# Helical binders for an aromatic surface on a Thermoprotei protein

An exposed patch of aromatic and aliphatic side chains, bordered by charged residues, poses a double problem: a binder has to cover the nonpolar surface while accommodating its polar rim. Such a patch was the site addressed on the dinitrogenase iron-molybdenum cofactor biosynthesis domain-containing protein from Thermoprotei.

Target sequence: MSQVICTTVDEDLSFNLFSRARYLILVRDGVIIHREINPALSSVSKRPMVASRCVELGADVVIAPHGSLCFPSYQILRKAGVGIYAINVGERLNVDLTRASKHVDLGEVIYSSFLAVKERIMEAVFHEQ

Starting minibinder, 63 residues: MSLKEKLRKIAAEGVKKGNESGLEEAFEEFFELVKEEGPTEEEMEDVFEVLEEYEEAALEKAR

The predicted pose of the binder on its target:
């Protein structure tokens, strides 16, 4: 059985962060079989919206663009038994995903979580210049 | 001292300093310690909990 991949992309089909990308898509056998406006863009509560939606849509695999996979999102996907991979932001969807993506480890989750918190603190505390 | 306690100590020092460089140094030290310790998924719940506590404390001090 072919796997259903869930991920987020911009209009030009380049991978972008769960928090910023235009679309959430499902891909099977290299074909987009589902496309919707990224749910993270339309909600004030944006915490793990993409991960939850991917599970709800029945994805077998999630590709999390680097920096997207904070710990709550990781927990949702792990609990659902979904395979988790990362890819560089800006890669195009037509790239060979087996070569361009890599298994997510806890290092990616740690990095993504720290980056999100650091950016929020720095924005809130020091951005007023 | 447990990983959680070490992380709380680092976070508390960063909040105490409260300036950009102090918070940045605390983030770097926190990240390096977590990398060195190689936490399990269960331990990551503690790591994330401390990270959230740090965010709350830093934001509260800024008020």
């Amino acid at each position: 059985m072919s796997q259903v991949i869930c991920t987020t992309v911009d209009e030009d089909l380049s991978f972008n962060l769960f928090s910023r990308a235009r679309y959430l898509i499902l891909v099977r056998d290299g074909v987009i079989i589902h496309r919707e406006i990224n749910p993270a863009l339309s909600s004030v509560s944006k915490r793990p919206m993409v991960a939850s939606r991917c599970v709800e849509l029945g994805a077998d695999v999630v590709i999390a663009p680097h920096g997207s996979l904070c710990f709550p999102s990781y927990q949702i996907l792990r609990k659902a038994g979904v395979g988790i991979y990362a890819i560089n932001v800006g890669e195009r969807l037509n790239v060979d995903l087996t070569r361009a993506s890599k298994h997510v480890d806890l290092g990616e989750v740690i990095y993504s979580s720290f980056l999100a918190v650091k950016e929020r603190i720095m924005e809130a505390v020091f951005h007023e210049q | 001292m447990s990983l959680k306690e070490k992380l709380r100590k680092i976070a508390a020092e960063g909040v105490k300093k409260g300036n950009e460089s102090g918070l940045e140094e605390a983030f770097e030290e926190f990240f390096e310690l977590v990398k060195e310790e190689g936490p399990t998924e269960e331990e990551m719940e503690d790591v994330f909990e401390v990270l959230e506590e740090y965010e709350e404390a830093a934001l509260e001090k800024a008020r």

The binder met the target mainly through its second and third helices. Each variant was made from the best design so far, called the working design, and compared with it. All structures and binding outcomes here were computational predictions, with none measured experimentally.

## The third helix and its neighbours

The first variant combined Phe48Leu and Glu55Gln in the binder's third helix. Phe48 had rested on target Phe71, Pro72 and Ser113, while Glu55 had touched target Val117 and Ile121 and formed a salt bridge with Arg120. The variant underperformed severely in silico and could not be placed reliably on the target. Loss of the ring, the charge or both may have been responsible.

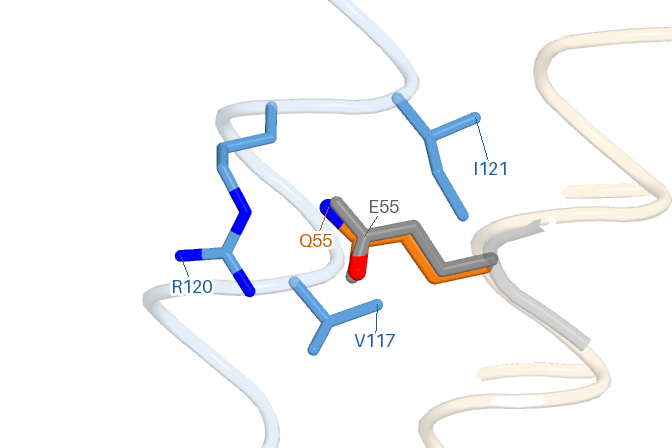
Glu55Gln, overlaid on the earlier design's pose, with the old side chain gray, the new one orange and target Val117, Arg120 and Ile121 blue. The close-ups each come from a single predicted structure, whose polar contacts are dashed; the text goes by what most predictions agree on, which may be fewer bonds.

Glu41Ala and Leu51Phe altered the same helix. Glu41 had lain against target Tyr74 and paired with Arg78, and Leu51 had fitted against target Ser113, Phe114 and Val117. This variant was far inferior by the score, and its binding mode was uncertain. Alanine could not form the salt bridge, and phenylalanine may have crowded the target helix.

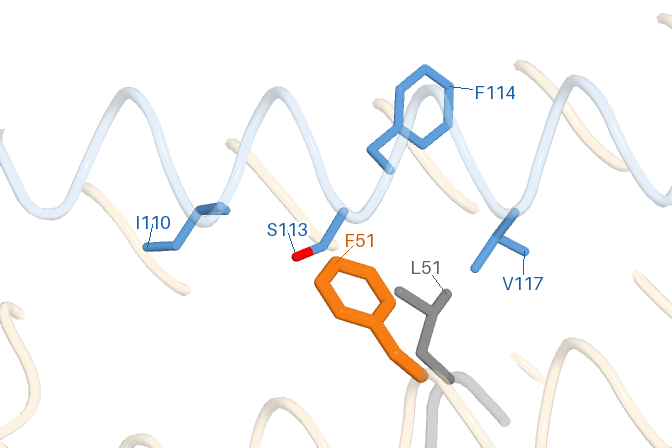
Leu51Phe beside target Ile110, Ser113, Phe114 and Val117.

Thr40Ser changed a loop residue that grazed target Leu106, while Glu41Asp shortened the partner of target Tyr74 and Arg78. The result was expected to be a weaker binder. Ser40 made no lasting contact, and Asp41 kept the salt bridge but left Tyr74, suggesting that reach mattered as well as charge.

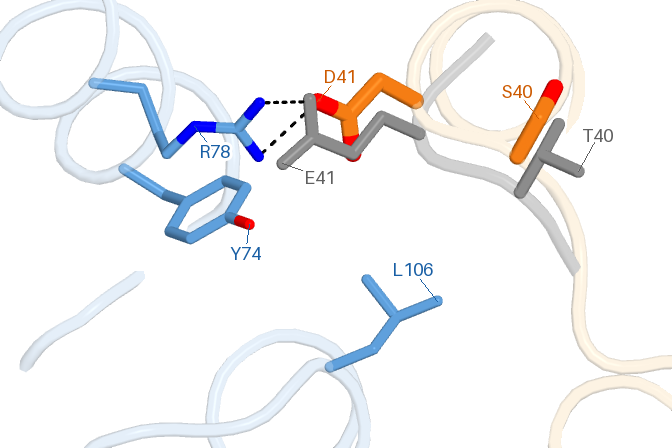
Glu41Asp and Thr40Ser with target Tyr74, Arg78 and Leu106.

Leu23Met, at a second-helix position touching target Phe126, was paired with Phe48Tyr, opposite target Phe71, Pro72 and Ser113. The variant outperformed the starting sequence in silico and became the working design. Both new residues kept the same partners, and binder Glu55 gained packing against target Arg120. A subtly improved fit was plausible, though neither mutation could be credited alone.

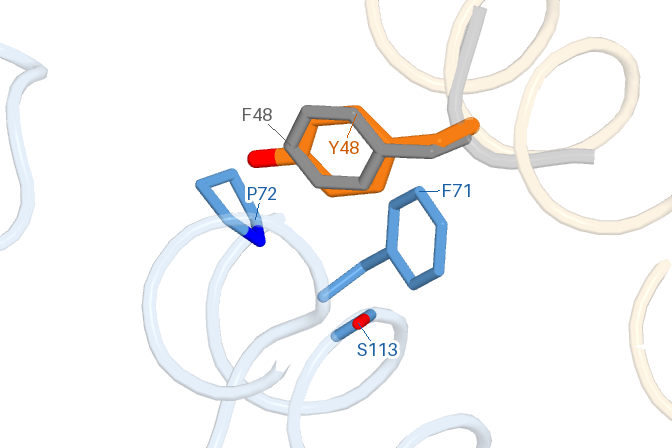
Phe48Tyr with target Phe71, Pro72 and Ser113.

Glu41Asp returned with Tyr48Pro, replacing the binder's contacts to target Tyr74 and Arg78 and to target Phe71, Pro72 and Ser113, respectively. A much weaker binder was predicted. Asp41 had no persistent partner, and Pro48 touched only Phe71. New contacts appeared elsewhere, but binder Glu20 and Met23 left target Phe126. Proline, lacking a backbone amide hydrogen, probably distorted the helix and shifted the interface.

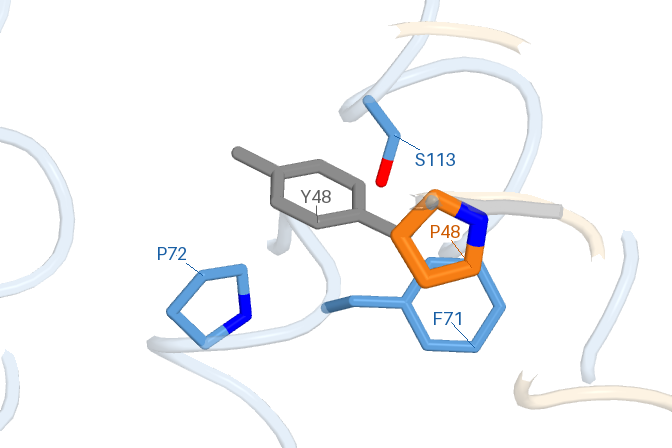
Tyr48Pro with target Phe71, Pro72 and Ser113.

Asn19Leu altered a loop residue that brushed target Phe126, and Leu51Tyr replaced the leucine facing target Ser113, Phe114 and Val117. By the score, this pair was greatly inferior. No dependable complex emerged, as with Phe51 earlier, suggesting that position 51 lacked room for a ring, although both tests included a second mutation.

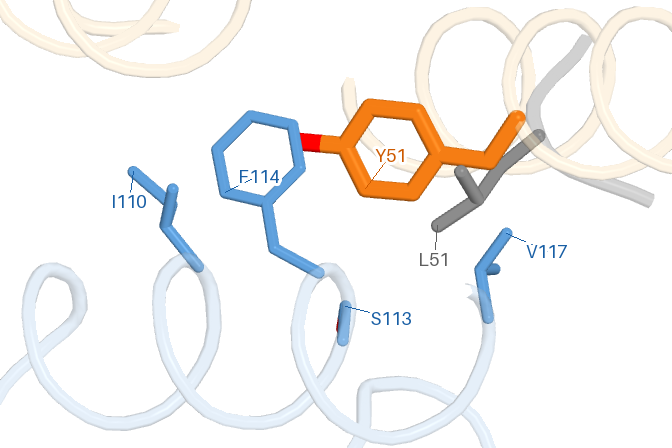
Leu51Tyr beside target Ile110, Ser113, Phe114 and Val117.

## The second helix and the central patch

Phe31Tyr added a hydroxyl to a second-helix ring lying on target Ile110, Tyr111 and Phe114, while Glu45Phe replaced a third-helix neighbour of target Phe71. The variant scored about level with the working design and was not adopted. Both positions retained their partners, so the added ring apparently found little extra surface to cover.

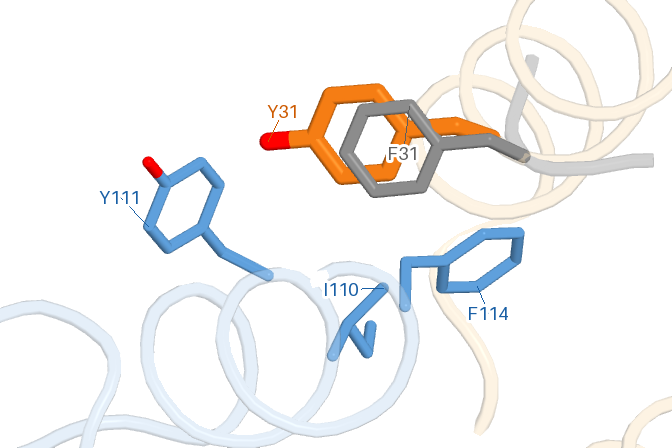
Phe31Tyr with target Ile110, Tyr111 and Phe114.

Glu20Arg and Phe27Met both lay in the second helix. Glu20 had touched target Phe126 close to the similarly charged Glu128, and Phe27 had contacted target Val117 and Lys118. The variant was expected to be a stronger binder, and both mutations were carried forward. Arg20 kept Phe126 and formed a salt bridge with Glu128, while Met27 added target Phe114. Turning repulsion into attraction probably helped, as may the flexibility of methionine.

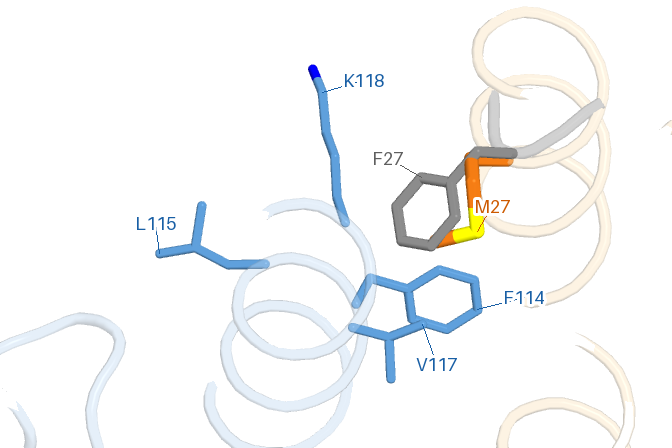
Phe27Met with target Phe114, Leu115, Val117 and Lys118.

Tyr48Ala and Glu55Asp shortened two binder side chains. Tyr48 had covered target Phe71, Pro72 and Ser113, while Glu55 had bridged to target Lys46 and Arg120 and touched Val117. In silico, the variant underperformed by a wide margin. Ala48 reached only Phe71, Asp55 held only Arg120, and binder Met27 lost target Lys118. Reduced packing was the likely cost.

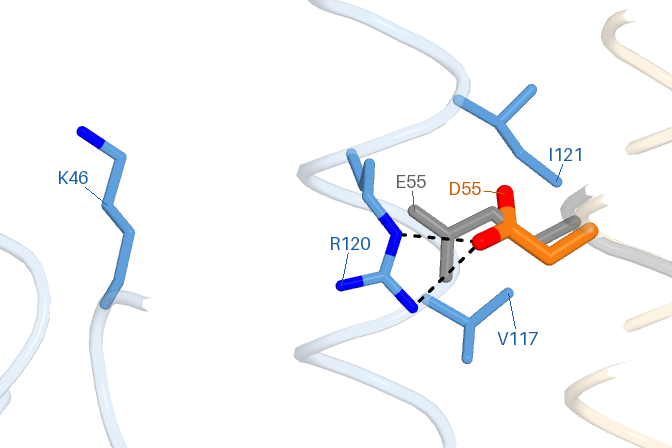
Glu55Asp with target Lys46, Val117, Arg120 and Ile121.

Phe30Tyr changed a second-helix residue then lacking a stable target contact, and Tyr48Trp enlarged the ring on target Phe71, Pro72 and Ser113. Predicted binding was essentially unchanged, and the working design stood. Tyr30 reached target Phe114, and Trp48 added target Val117 while binder Glu55 lost it. The gains and the loss may have offset each other.

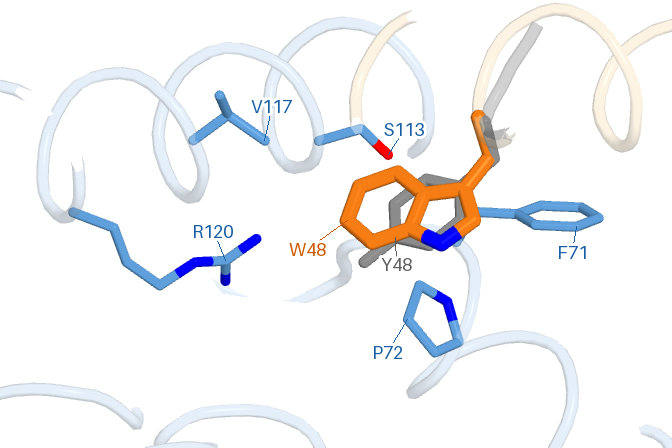
Tyr48Trp with target Phe71, Pro72, Ser113, Val117 and Arg120.

## The connecting loop and the interface margins

Pro39Ser replaced the loop residue resting on target Ile110, and Glu45Arg reversed a charge beside target Phe71. The variant proved inferior by the score. Ser39 merely skimmed target Leu106, and Arg45 stayed on Phe71. Binder Met44 gained contacts, while Glu55 lost target Val117. A looser loop or the new positive charge could have accounted for the decline.

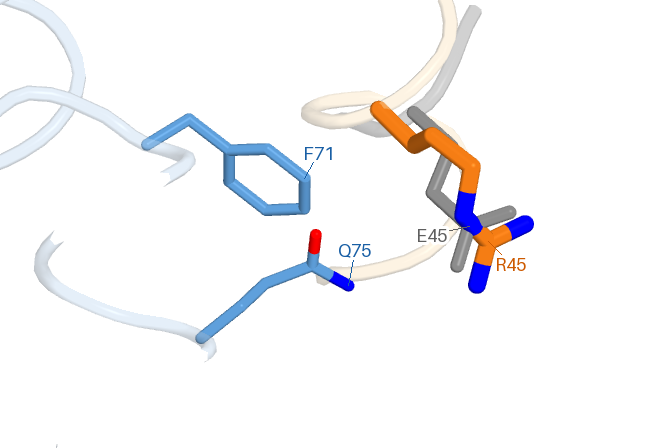
Glu45Arg with target Phe71 and Gln75.

Met23Ile and Glu41Tyr changed opposite ends of the interface, where Met23 had met target Phe126 and Glu41 had engaged target Tyr74 and Arg78. The variant performed comparably in silico and was not retained. Ile23 added target Ile121 and Met122, and Tyr41 spread over target Phe71, Tyr74, Gln75 and Arg78. Broader packing perhaps compensated for the missing salt bridge.

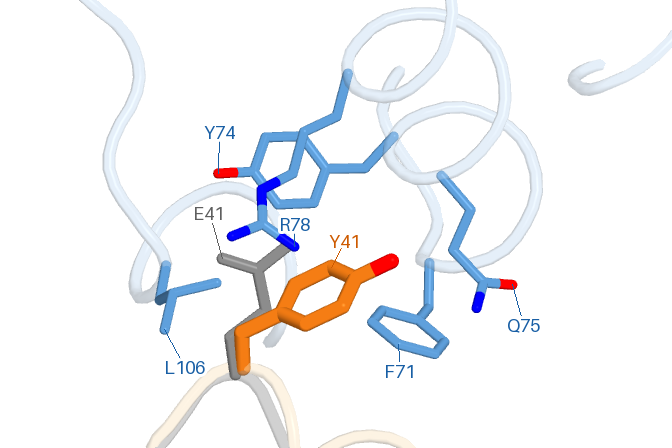
Glu41Tyr with target Phe71, Tyr74, Gln75 and Arg78.

Tyr48Phe removed the hydroxyl from the ring on target Phe71, Pro72 and Ser113, while Leu59Pro altered a third-helix residue in faint contact with target Ala124 and Val125. This combination underperformed the working design in silico. Phe48 kept the same partners and Pro59 settled against Val125, so the contacts offered little explanation. Helix strain from proline or the absent hydroxyl may have contributed.

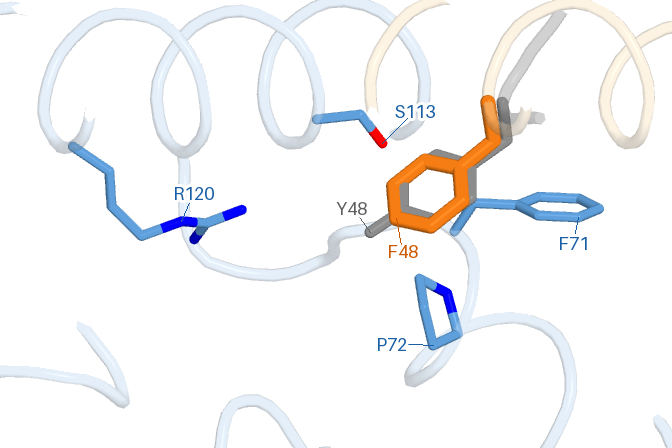
Tyr48Phe with target Phe71, Pro72, Ser113 and Arg120.

## The long target helix and its flanks

Phe31Tyr, facing target Ile110, Tyr111 and Phe114, was now combined with Glu55Leu, which replaced the acid contacting target Lys46, Val117 and Arg120. The variant was superior by the score and became the working design. Tyr31 kept its partners, Leu55 lay against Arg120, binder Arg20 reached target Met122, and binder Glu41 gained a hydrogen bond to target Tyr74. The salt bridges at position 55 thus appeared dispensable, perhaps because leucine suited the aliphatic stem of the arginine.

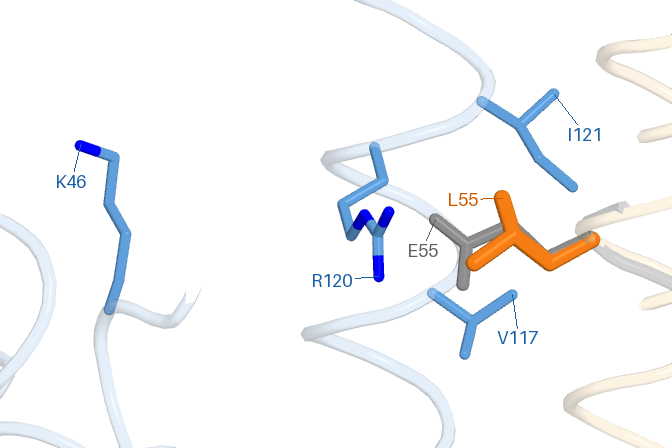
Glu55Leu with target Lys46, Val117, Arg120 and Ile121.

Glu41Lys reversed the charge engaging target Tyr74 and Arg78, and Ala62Gly removed a methyl group that rested on target Val125. A weaker binder was expected from this pair. Lys41 placed a positive charge near Arg78, Gly62 scarcely reached Val125, and binder Met27 lost target Lys118. Repulsion and a less stable helix end were both plausible causes.

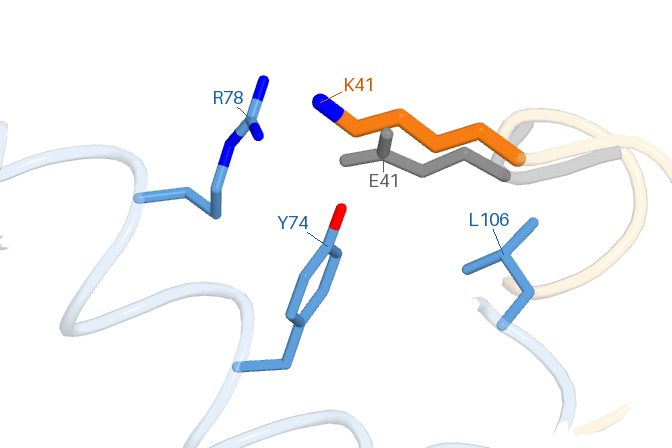
Glu41Lys with target Tyr74, Arg78 and Leu106.

Asn19Gly changed the loop residue at the edge of target Phe126, and Phe30Met replaced a ring that by then touched target Phe114. The variant outperformed the working design in silico, and both mutations were kept. Their own contacts were unchanged and did not explain the gain, although binder Glu45 acquired a hydrogen bond to target Gln75 and binder Ala62 left target Val125. Glycine may have eased the turn, or methionine may have fitted more readily.

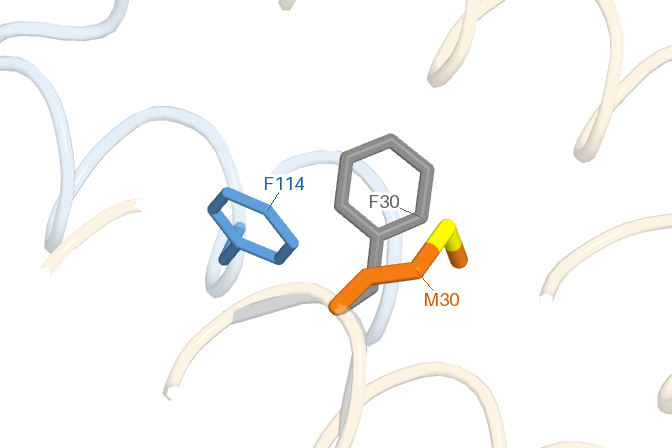
Phe30Met with target Phe114.

## The interface as a whole

That last variant was the best overall and was far superior to the starting design by the score. It carried Asn19Gly, Glu20Arg, Leu23Met, Phe27Met, Phe30Met, Phe31Tyr, Phe48Tyr and Glu55Leu, and its interface was predicted with confidence.

Final sequence: MSLKEKLRKIAAEGVKKGGRSGMEEAMEEMYELVKEEGPTEEEMEDVYEVLEEYLEAALEKAR

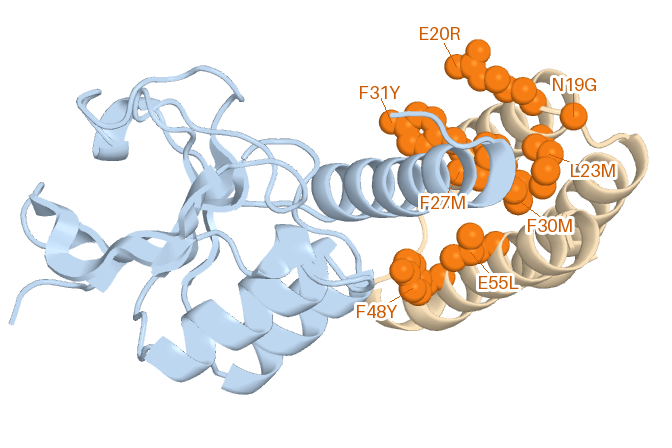
The whole final complex, with the target pale blue, the binder pale orange and side chains differing from the start as orange spheres.

Because mutations came in pairs, preferences at single positions remained inferences. At the centre, the predictions favored an aromatic residue at binder position 48, tyrosine in the best design, against target Phe71, Pro72 and Ser113, and leucine at 51 against target Ser113, Phe114 and Val117. Binder Met27, Met30, Tyr31 and Val34 surrounded target Phe114, while binder Pro39 and Met44 covered target Ile110. Nonpolar side chains also suited binder position 23, on target Phe126, and position 55, on target Arg120 and Ile121.

At the rim, the predictions favored complementary charges: binder Arg20 opposite target Glu128, and binder Glu41 opposite target Arg78, where tyrosine was also tolerated. They disfavored variants with a ring at 51, a nonaromatic residue at 48, a short or positive side chain at 41, or proline within the third helix.